The starting design is an antibody Fv set against a DUF2513 domain-containing protein from Pseudomonadota. Every structure and binding effect described here is computed, not measured.

Target: MKRDWDTVRDILTKLESLPSTDHYLSLGDFELTDVSDAYAISYHMELLIEAGLVEGKMSRVLGGGPINFTATRLTWTGHEFLSL

Starting design: VH: DVQLQESGPSLVKPSQTLSLTCSVTGDKTNVPSLSWIRKFPGNRLEYMGYVDFGELTYYNPSLKSRISITRDTSKNQYYLDLNSVTTEDTATYYCANDNLDYWGQGTLVTVSA VL: DIVLTQSPATLSVTPGNSVSLSCRASQSIDDFIHWYQQKSHESPRLLIKFADLLDSGIPSRFSGSGSGTDFTLSINSVETEDFGMYFCQQSNQDPVTFGGGTKLEIK

The predicted pose of the binder on its target:
Amino acid sequence: MKRDWDTVRDILTKLESLPSTDHYLSLGDFELTDVSDAYAISYHMELLIEAGLVEGKMSRVLGGGPINFTATRLTWTGHEFLSL
Amino acid sequence: DVQLQESGPSLVKPSQTLSLTCSVTGDKTNVPSLSWIRKFPGNRLEYMGYVDFGELTYYNPSLKSRISITRDTSKNQYYLDLNSVTTEDTATYYCANDNLDYWGQGTLVTVSA
Amino acid sequence: DIVLTQSPATLSVTPGNSVSLSCRASQSIDDFIHWYQQKSHESPRLLIKFADLLDSGIPSRFSGSGSGTDFTLSINSVETEDFGMYFCQQSNQDPVTFGGGTKLEIK
């Protein structure tokens, strides 16, 4: 699966708009028109957490569906990335 | 927000199929997956399985081939079928989202002759 | 399956005092443990995700700790609305499993 910069920007922008660190994004907070959207969001969120742009946790579920998450905030690096 | 609500019969006879519906309403009705959980008398909780947005399923091996979880995207409804029930299947049945942070109110199903 | 053992089974407390509830896993589950409250005739309510992450809207008197096999839910200065059942749940390995619960009751 390739990185999609529109998906990355959507994720980072939604996190920036959270009213406080007590709020989270999960997969259900995104507009999902089909299952491929869910897989794409999940894939990009995992990469963003791994790269240190997003603070959060990926859920673990066997069975091969899109992995959900709890994303809490942008890191400093995530904010800098979005401003470019 | 999302609201979940279970519906179906409250009494089922042994050897029949227990069939329940979970209706999803609210601002965002597209859930990544929908889970079924049951609570037995005595407060024991058992995870039953899920169906995801792409209709992929997972079933707890303890339920083997007795369980079927399906969805109807046009109605935002999810269905649980549990075949060949016995009195041991008497429980409160819940539907919940994939993170198990939104739960329905639960519906008690009694299996009795 | 991963067995979660909660202790004590029942905990009596006077409002205003603090309590700790234990959940032990039969094998390491890292921090993939979650805590729920369930009052009579209600559905479970998520309190804590991933051992120590407070869910949105949950009062700060609730906290969680632990990793590996030993986990604790703490309630600082118990309030009357806190009485009920508490369950831990693991998401490290399918099937998802729940602890047997701890009943928190008024002393």

Binder residues are marked HC (heavy chain) or LC (light chain), and unmarked residues are the target's. Numbering is sequential along each chain.

CDR-H1 lies along the target from Leu27 to Leu32, HC Phe53 covers Leu32 through Val35, and CDR-H3 meets Asn68. LC Asp31 forms a salt bridge with Lys57, LC Phe50 rests on Lys57 and Thr70, and LC Phe32 lies against Arg60.

## Round 1: LC 54, 56 and 94

The set LC L54F, S56D and D94E is predicted to roughly match the starting design, which stays the reference, the best design so far. The mutated positions lose hydrogen bonds to Tyr24, Asp22 and Leu62, and LC Asp56 sits near the like-charged Asp22. LC Glu94 now leans on Val61, and new bonds elsewhere to Tyr24 and Thr70 may offset the losses.

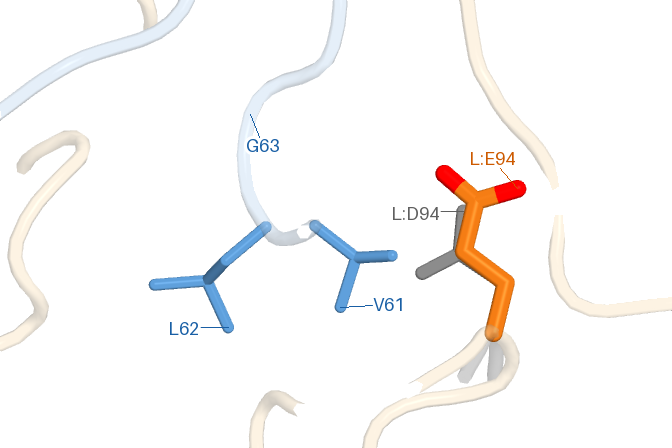
LC D94E beside Val61, Leu62 and Gly63, with the old side chain gray, the new one orange and target residues blue. The close-ups each come from a single predicted structure, whose polar contacts are dashed; the description keeps to bonds found in a majority of the models.

## Round 2: HC 32, LC 32 and 56

Our calculations indicate that HC P32D with LC F32M and S56V disfavors complex formation, so the reference stands. The variant cannot be placed reliably. Putting a charge where HC Pro32 meets Leu27 and Gly28 may be costly, but the three effects cannot be separated.

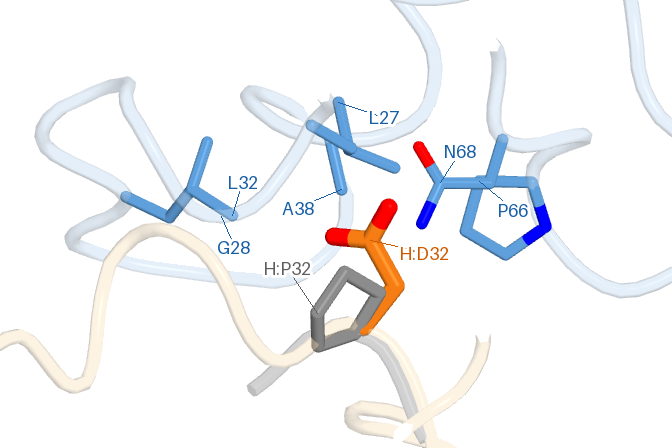
HC P32D overlaid on the reference pose, near Leu27, Gly28 and Leu32.

## Round 3: HC 53

HC F53L greatly improves predicted affinity and enters the reference. Leucine keeps the contacts with Leu32, Asp34 and Val35 and gives up Thr33. Elsewhere, HC Lys28 reaches Phe30 and HC Asn99 bonds to Ser26, while HC Asp98 loses its packing against Asn68. The smaller hydrophobic side chain may let neighboring loops settle better.

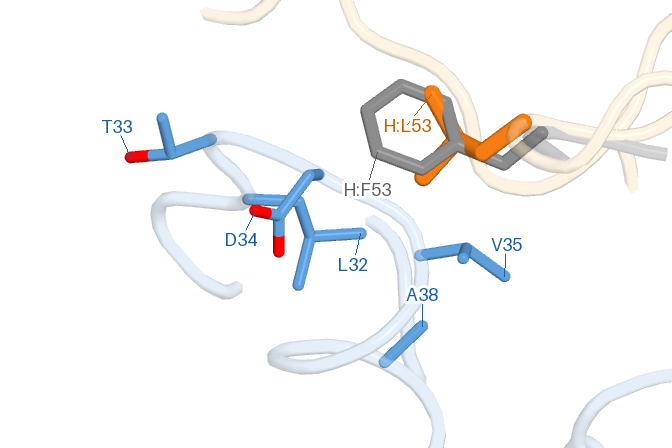
HC F53L beside Leu32, Thr33, Asp34 and Val35.

## Round 4: HC 53 and 56, LC 91

The binder with HC L53P, HC L56A and LC S91R is expected to bind far less avidly than the reference and is dropped. No dependable pose emerges. Removing the leucines that cover the Leu32 patch and Gly64 could hurt, as could adding a bulky cation near Arg60.

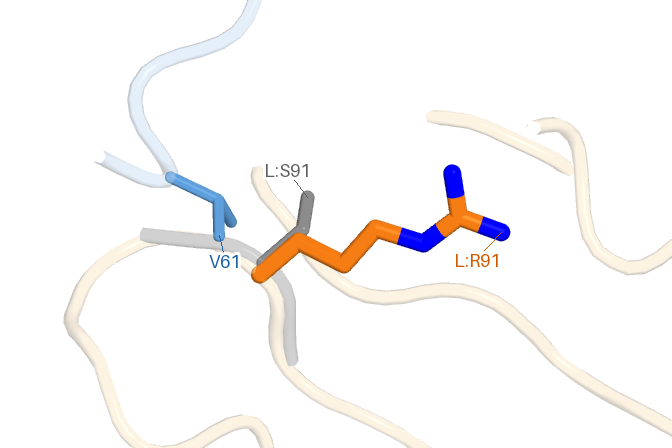
LC S91R overlaid on the reference pose, near Val61.

## Round 5: LC 30, 50 and 54

Together, LC D30T, F50S and L54D are predicted to fall far short of the reference and are discarded. None of the new residues holds a steady contact. The likely costs are the salt bridge from LC Asp30 to Arg60 and the aromatic cover over Lys57 and Thr70, since LC Leu54 only grazes Asp22.

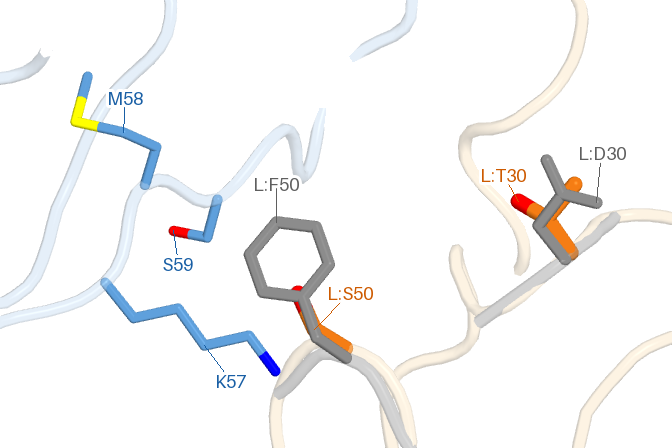
LC F50S and D30T near Lys57, Met58 and Ser59, with the old binder overlaid on the new pose.

## Round 6: HC 52

By our calculations, HC D52T strongly disfavors complex formation, so aspartate stays. It only brushes Gly65 and Pro66, and threonine still brushes Gly65. LC Asp94 loses its bond to the Leu62 backbone, but the contacts do not readily explain so large an effect.

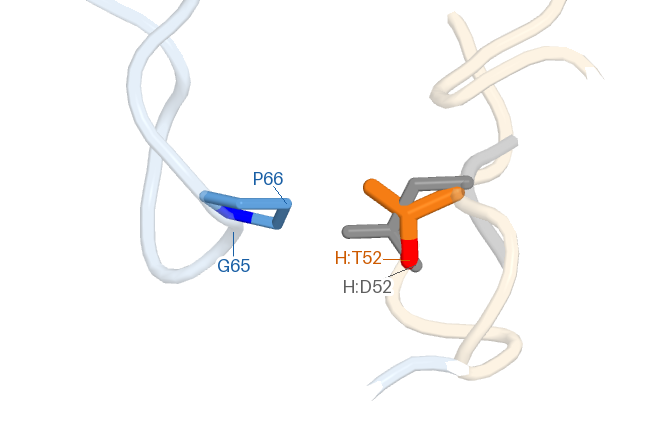
HC D52T beside Gly65 and Pro66.

## Round 7: LC 91

LC S91D improves predicted affinity and is carried forward. Serine scarcely reaches Arg60 and Val61, whereas aspartate sits against Val61. A negative charge may also suit the surroundings of Arg60, although no salt bridge appears. That reading fits the poor result of the arginine-containing set in round 4.

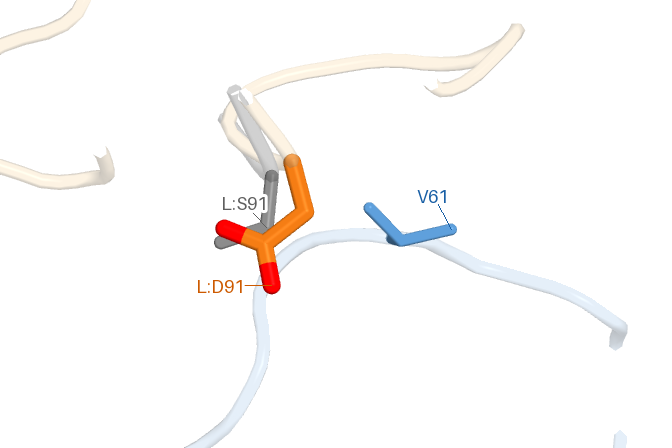
LC S91D beside Val61.

## Round 8: LC 32

With LC F32Y, the binder is expected to bind about as avidly as the reference, which is unchanged. The ring stays on Arg60 and also meets Lys57, and tyrosine adds hydrogen bonds to Arg60 and the Met58 backbone. These may only repay the cost of taking its hydroxyl out of water.

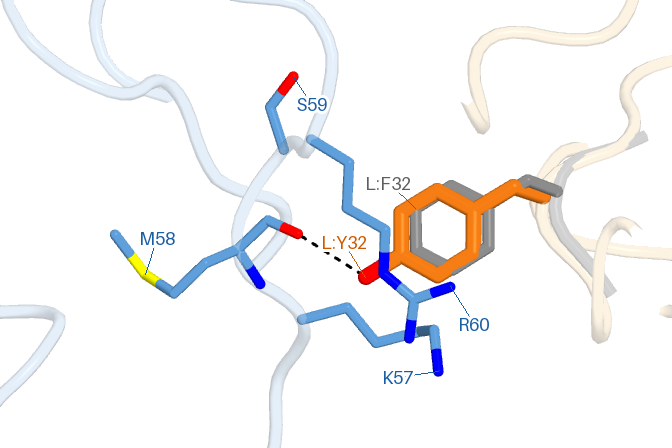
LC F32Y beside Lys57, Met58, Ser59 and Arg60.

## Round 9: HC 31 and 52, LC 94

The set HC V31G, HC D52N and LC D94L is predicted to underperform the reference and is not kept. Both new HC residues touch the target only lightly, and LC Leu94 trades Val61 for Leu62. CDR-H1 gains polar contacts with Gly28 and Asp29 but loses packing on Gly28 and Phe30 and its bond to the Leu32 backbone, possibly a poor exchange.

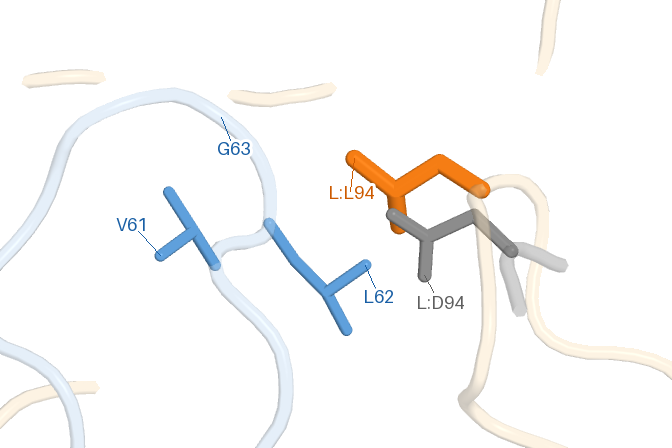
LC D94L beside Val61, Leu62 and Gly63.

## Round 10: HC 34 and 50, LC 32

Our calculations indicate that HC L34V, HC Y50M and LC F32Y together favor complex formation, and all three join the reference. HC Met50 lies against Leu62, replacing tyrosine's bond to the Gly63 backbone, and LC Tyr32 repeats its round 8 contacts. HC position 34 has no steady contact before or after, yet CDR-H1 gains bonds to Glu31 and Thr33. Since LC F32Y alone is neutral, the gain probably needs at least one HC mutation.

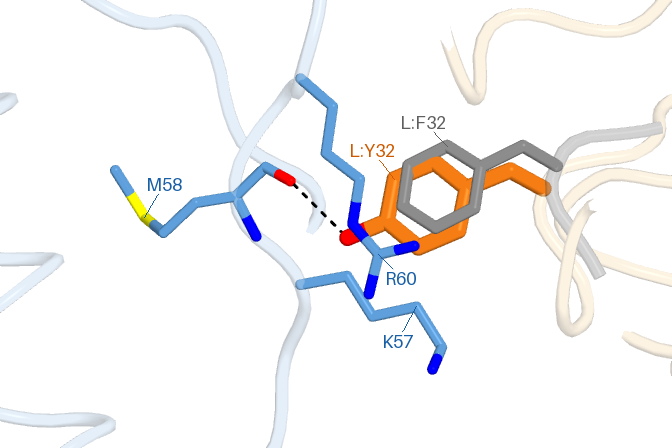
LC F32Y beside Lys57, Met58 and Arg60.

## Round 11: HC 28

HC K28L leaves predicted affinity about as is, and lysine is retained. Leucine keeps the packing on Asp29 and Phe30 and adds Glu31, which suggests that an aliphatic surface suffices here without the charge. Elsewhere, HC Leu53 loses Asp34, and LC Ser56 swaps bonds with Asp22 and His23 for one with Thr21.

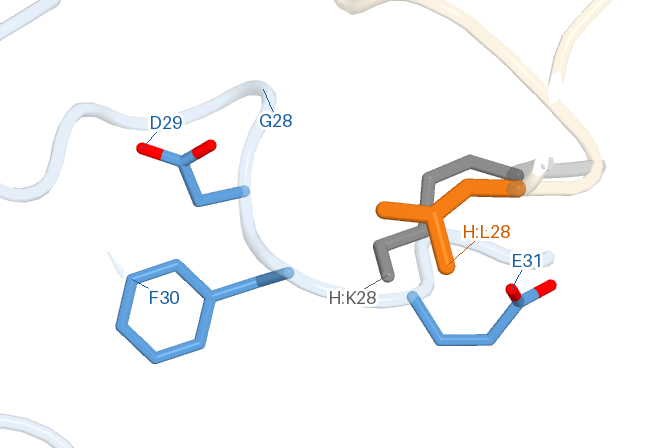
HC K28L beside Asp29, Phe30 and Glu31.

## Round 12: HC 58

The binder with HC Y58S is expected to bind about as avidly as the reference, which keeps tyrosine. Both residues contact Leu62, so the aromatic ring appears dispensable.

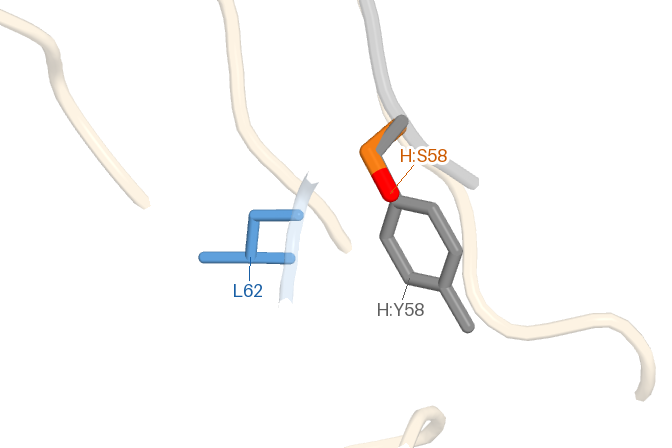
HC Y58S beside Leu62.

## Round 13: HC 98 and 99, LC 92

The combination HC D98R, HC N99T and LC N92S is predicted to trail the reference by a wide margin and is dropped. Its placement is uncertain. The original residues hydrogen-bond to Asn68, Ser26 and Arg60, so disruption of that polar network is a plausible cause.

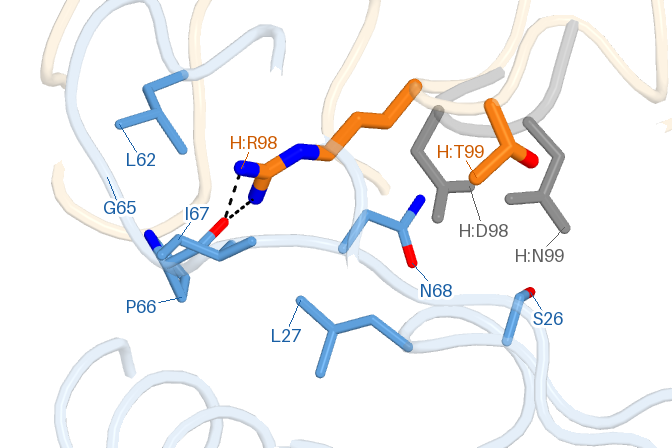
HC D98R and N99T overlaid on the reference pose, near Ser26, Pro66 and Asn68.

## Round 14: HC 30

In our calculations, HC N30R disfavors complex formation, and the reference stands. Arginine gains a salt bridge with Asp29 but forfeits asparagine's bonds to the Leu32 and Thr33 backbone. HC Lys28 also loses its packing, and HC Thr29 a bond to Glu31. The short amide seems to seat the loop in a way that one ion pair cannot replace.

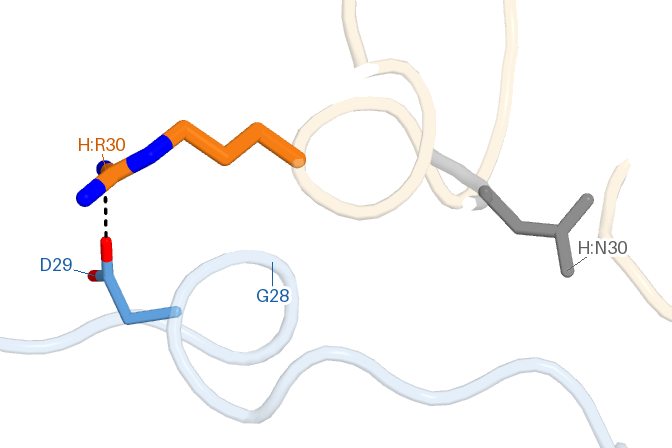
HC N30R near Gly28 and Asp29, with the old binder overlaid on the new pose.

## Round 15: HC 98

HC D98R alone sharply weakens predicted affinity and is discarded. Arginine still touches Asn68 and bonds to the Leu62 and Pro66 backbone, but aspartate's hydrogen bond to Asn68 is gone. CDR-H1 gains a salt bridge to Asp29 while losing packing and a bond to Glu31. The long, oppositely charged side chain may disturb the heavy chain's fit, and could account for much of round 13.

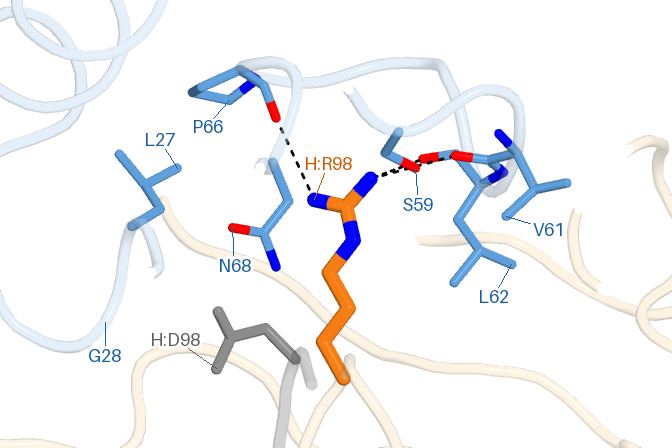
HC D98R beside Leu62, Pro66 and Asn68.

## Round 16: HC 30 and 99, LC 50

The binder with HC N30Q, HC N99D and LC F50L is expected to bind far less avidly than the reference and is not kept. HC Asp99 still bonds to Ser26 and Asn68, and LC Leu50 still covers Lys57 and Thr70. HC Gln30, however, loses both backbone bonds, and its neighbors release Phe30 and Glu31. This echoes round 14, though the other mutations may contribute.

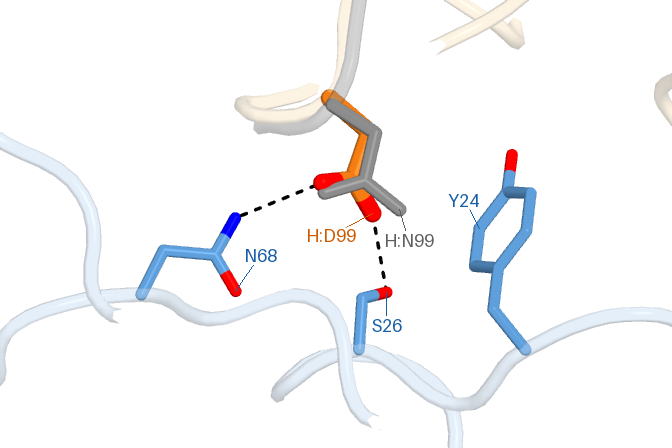
HC N99D beside Tyr24, Ser26 and Asn68.

## The resulting design

The best design is the round 10 reference, predicted to bind far better than the start. It carries HC L34V, Y50M and F53L with LC F32Y and S91D.

Final design: VH: DVQLQESGPSLVKPSQTLSLTCSVTGDKTNVPSVSWIRKFPGNRLEYMGMVDLGELTYYNPSLKSRISITRDTSKNQYYLDLNSVTTEDTATYYCANDNLDYWGQGTLVTVSA VL: DIVLTQSPATLSVTPGNSVSLSCRASQSIDDYIHWYQQKSHESPRLLIKFADLLDSGIPSRFSGSGSGTDFTLSINSVETEDFGMYFCQQDNQDPVTFGGGTKLEIK

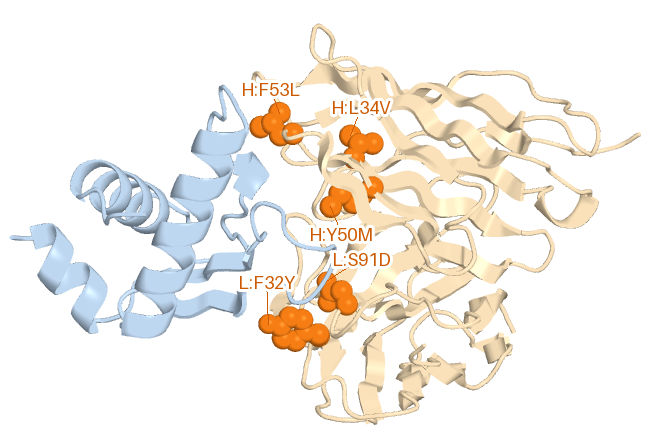
The whole final complex, with the target pale blue, the binder pale orange and side chains that differ from the start as orange spheres.

## What this target wants

On the heavy chain, the predictions favor leucine over phenylalanine at HC 53, against Leu32, Asp34 and Val35. They also favor short polar side chains at the hydrogen-bonding sites: HC Asn30 for the Leu32 and Thr33 backbone, HC Asp98 for Asn68 and, less certainly, HC Asn99 for Ser26 and Asn68. HC Asp52 is worth keeping despite its sparse contacts.

On the light chain, they favor LC Asp91 against Val61, and the modelled interface meets Lys57 and Arg60 with acids and aromatic rings: LC Asp30, LC Asp31, LC Tyr32 and LC Phe50. The benefit of HC Val34, HC Met50 and LC Tyr32 is seen only as a group.

HC 28 tolerates leucine and HC 58 serine. The predictions argue against arginine at HC 30 or 98, threonine at HC 52, and stripping LC Asp30 and LC Phe50 together. Extra contacts at one position are a poor guide when CDR-H1 loses its hold on the stretch from Phe30 to Thr33.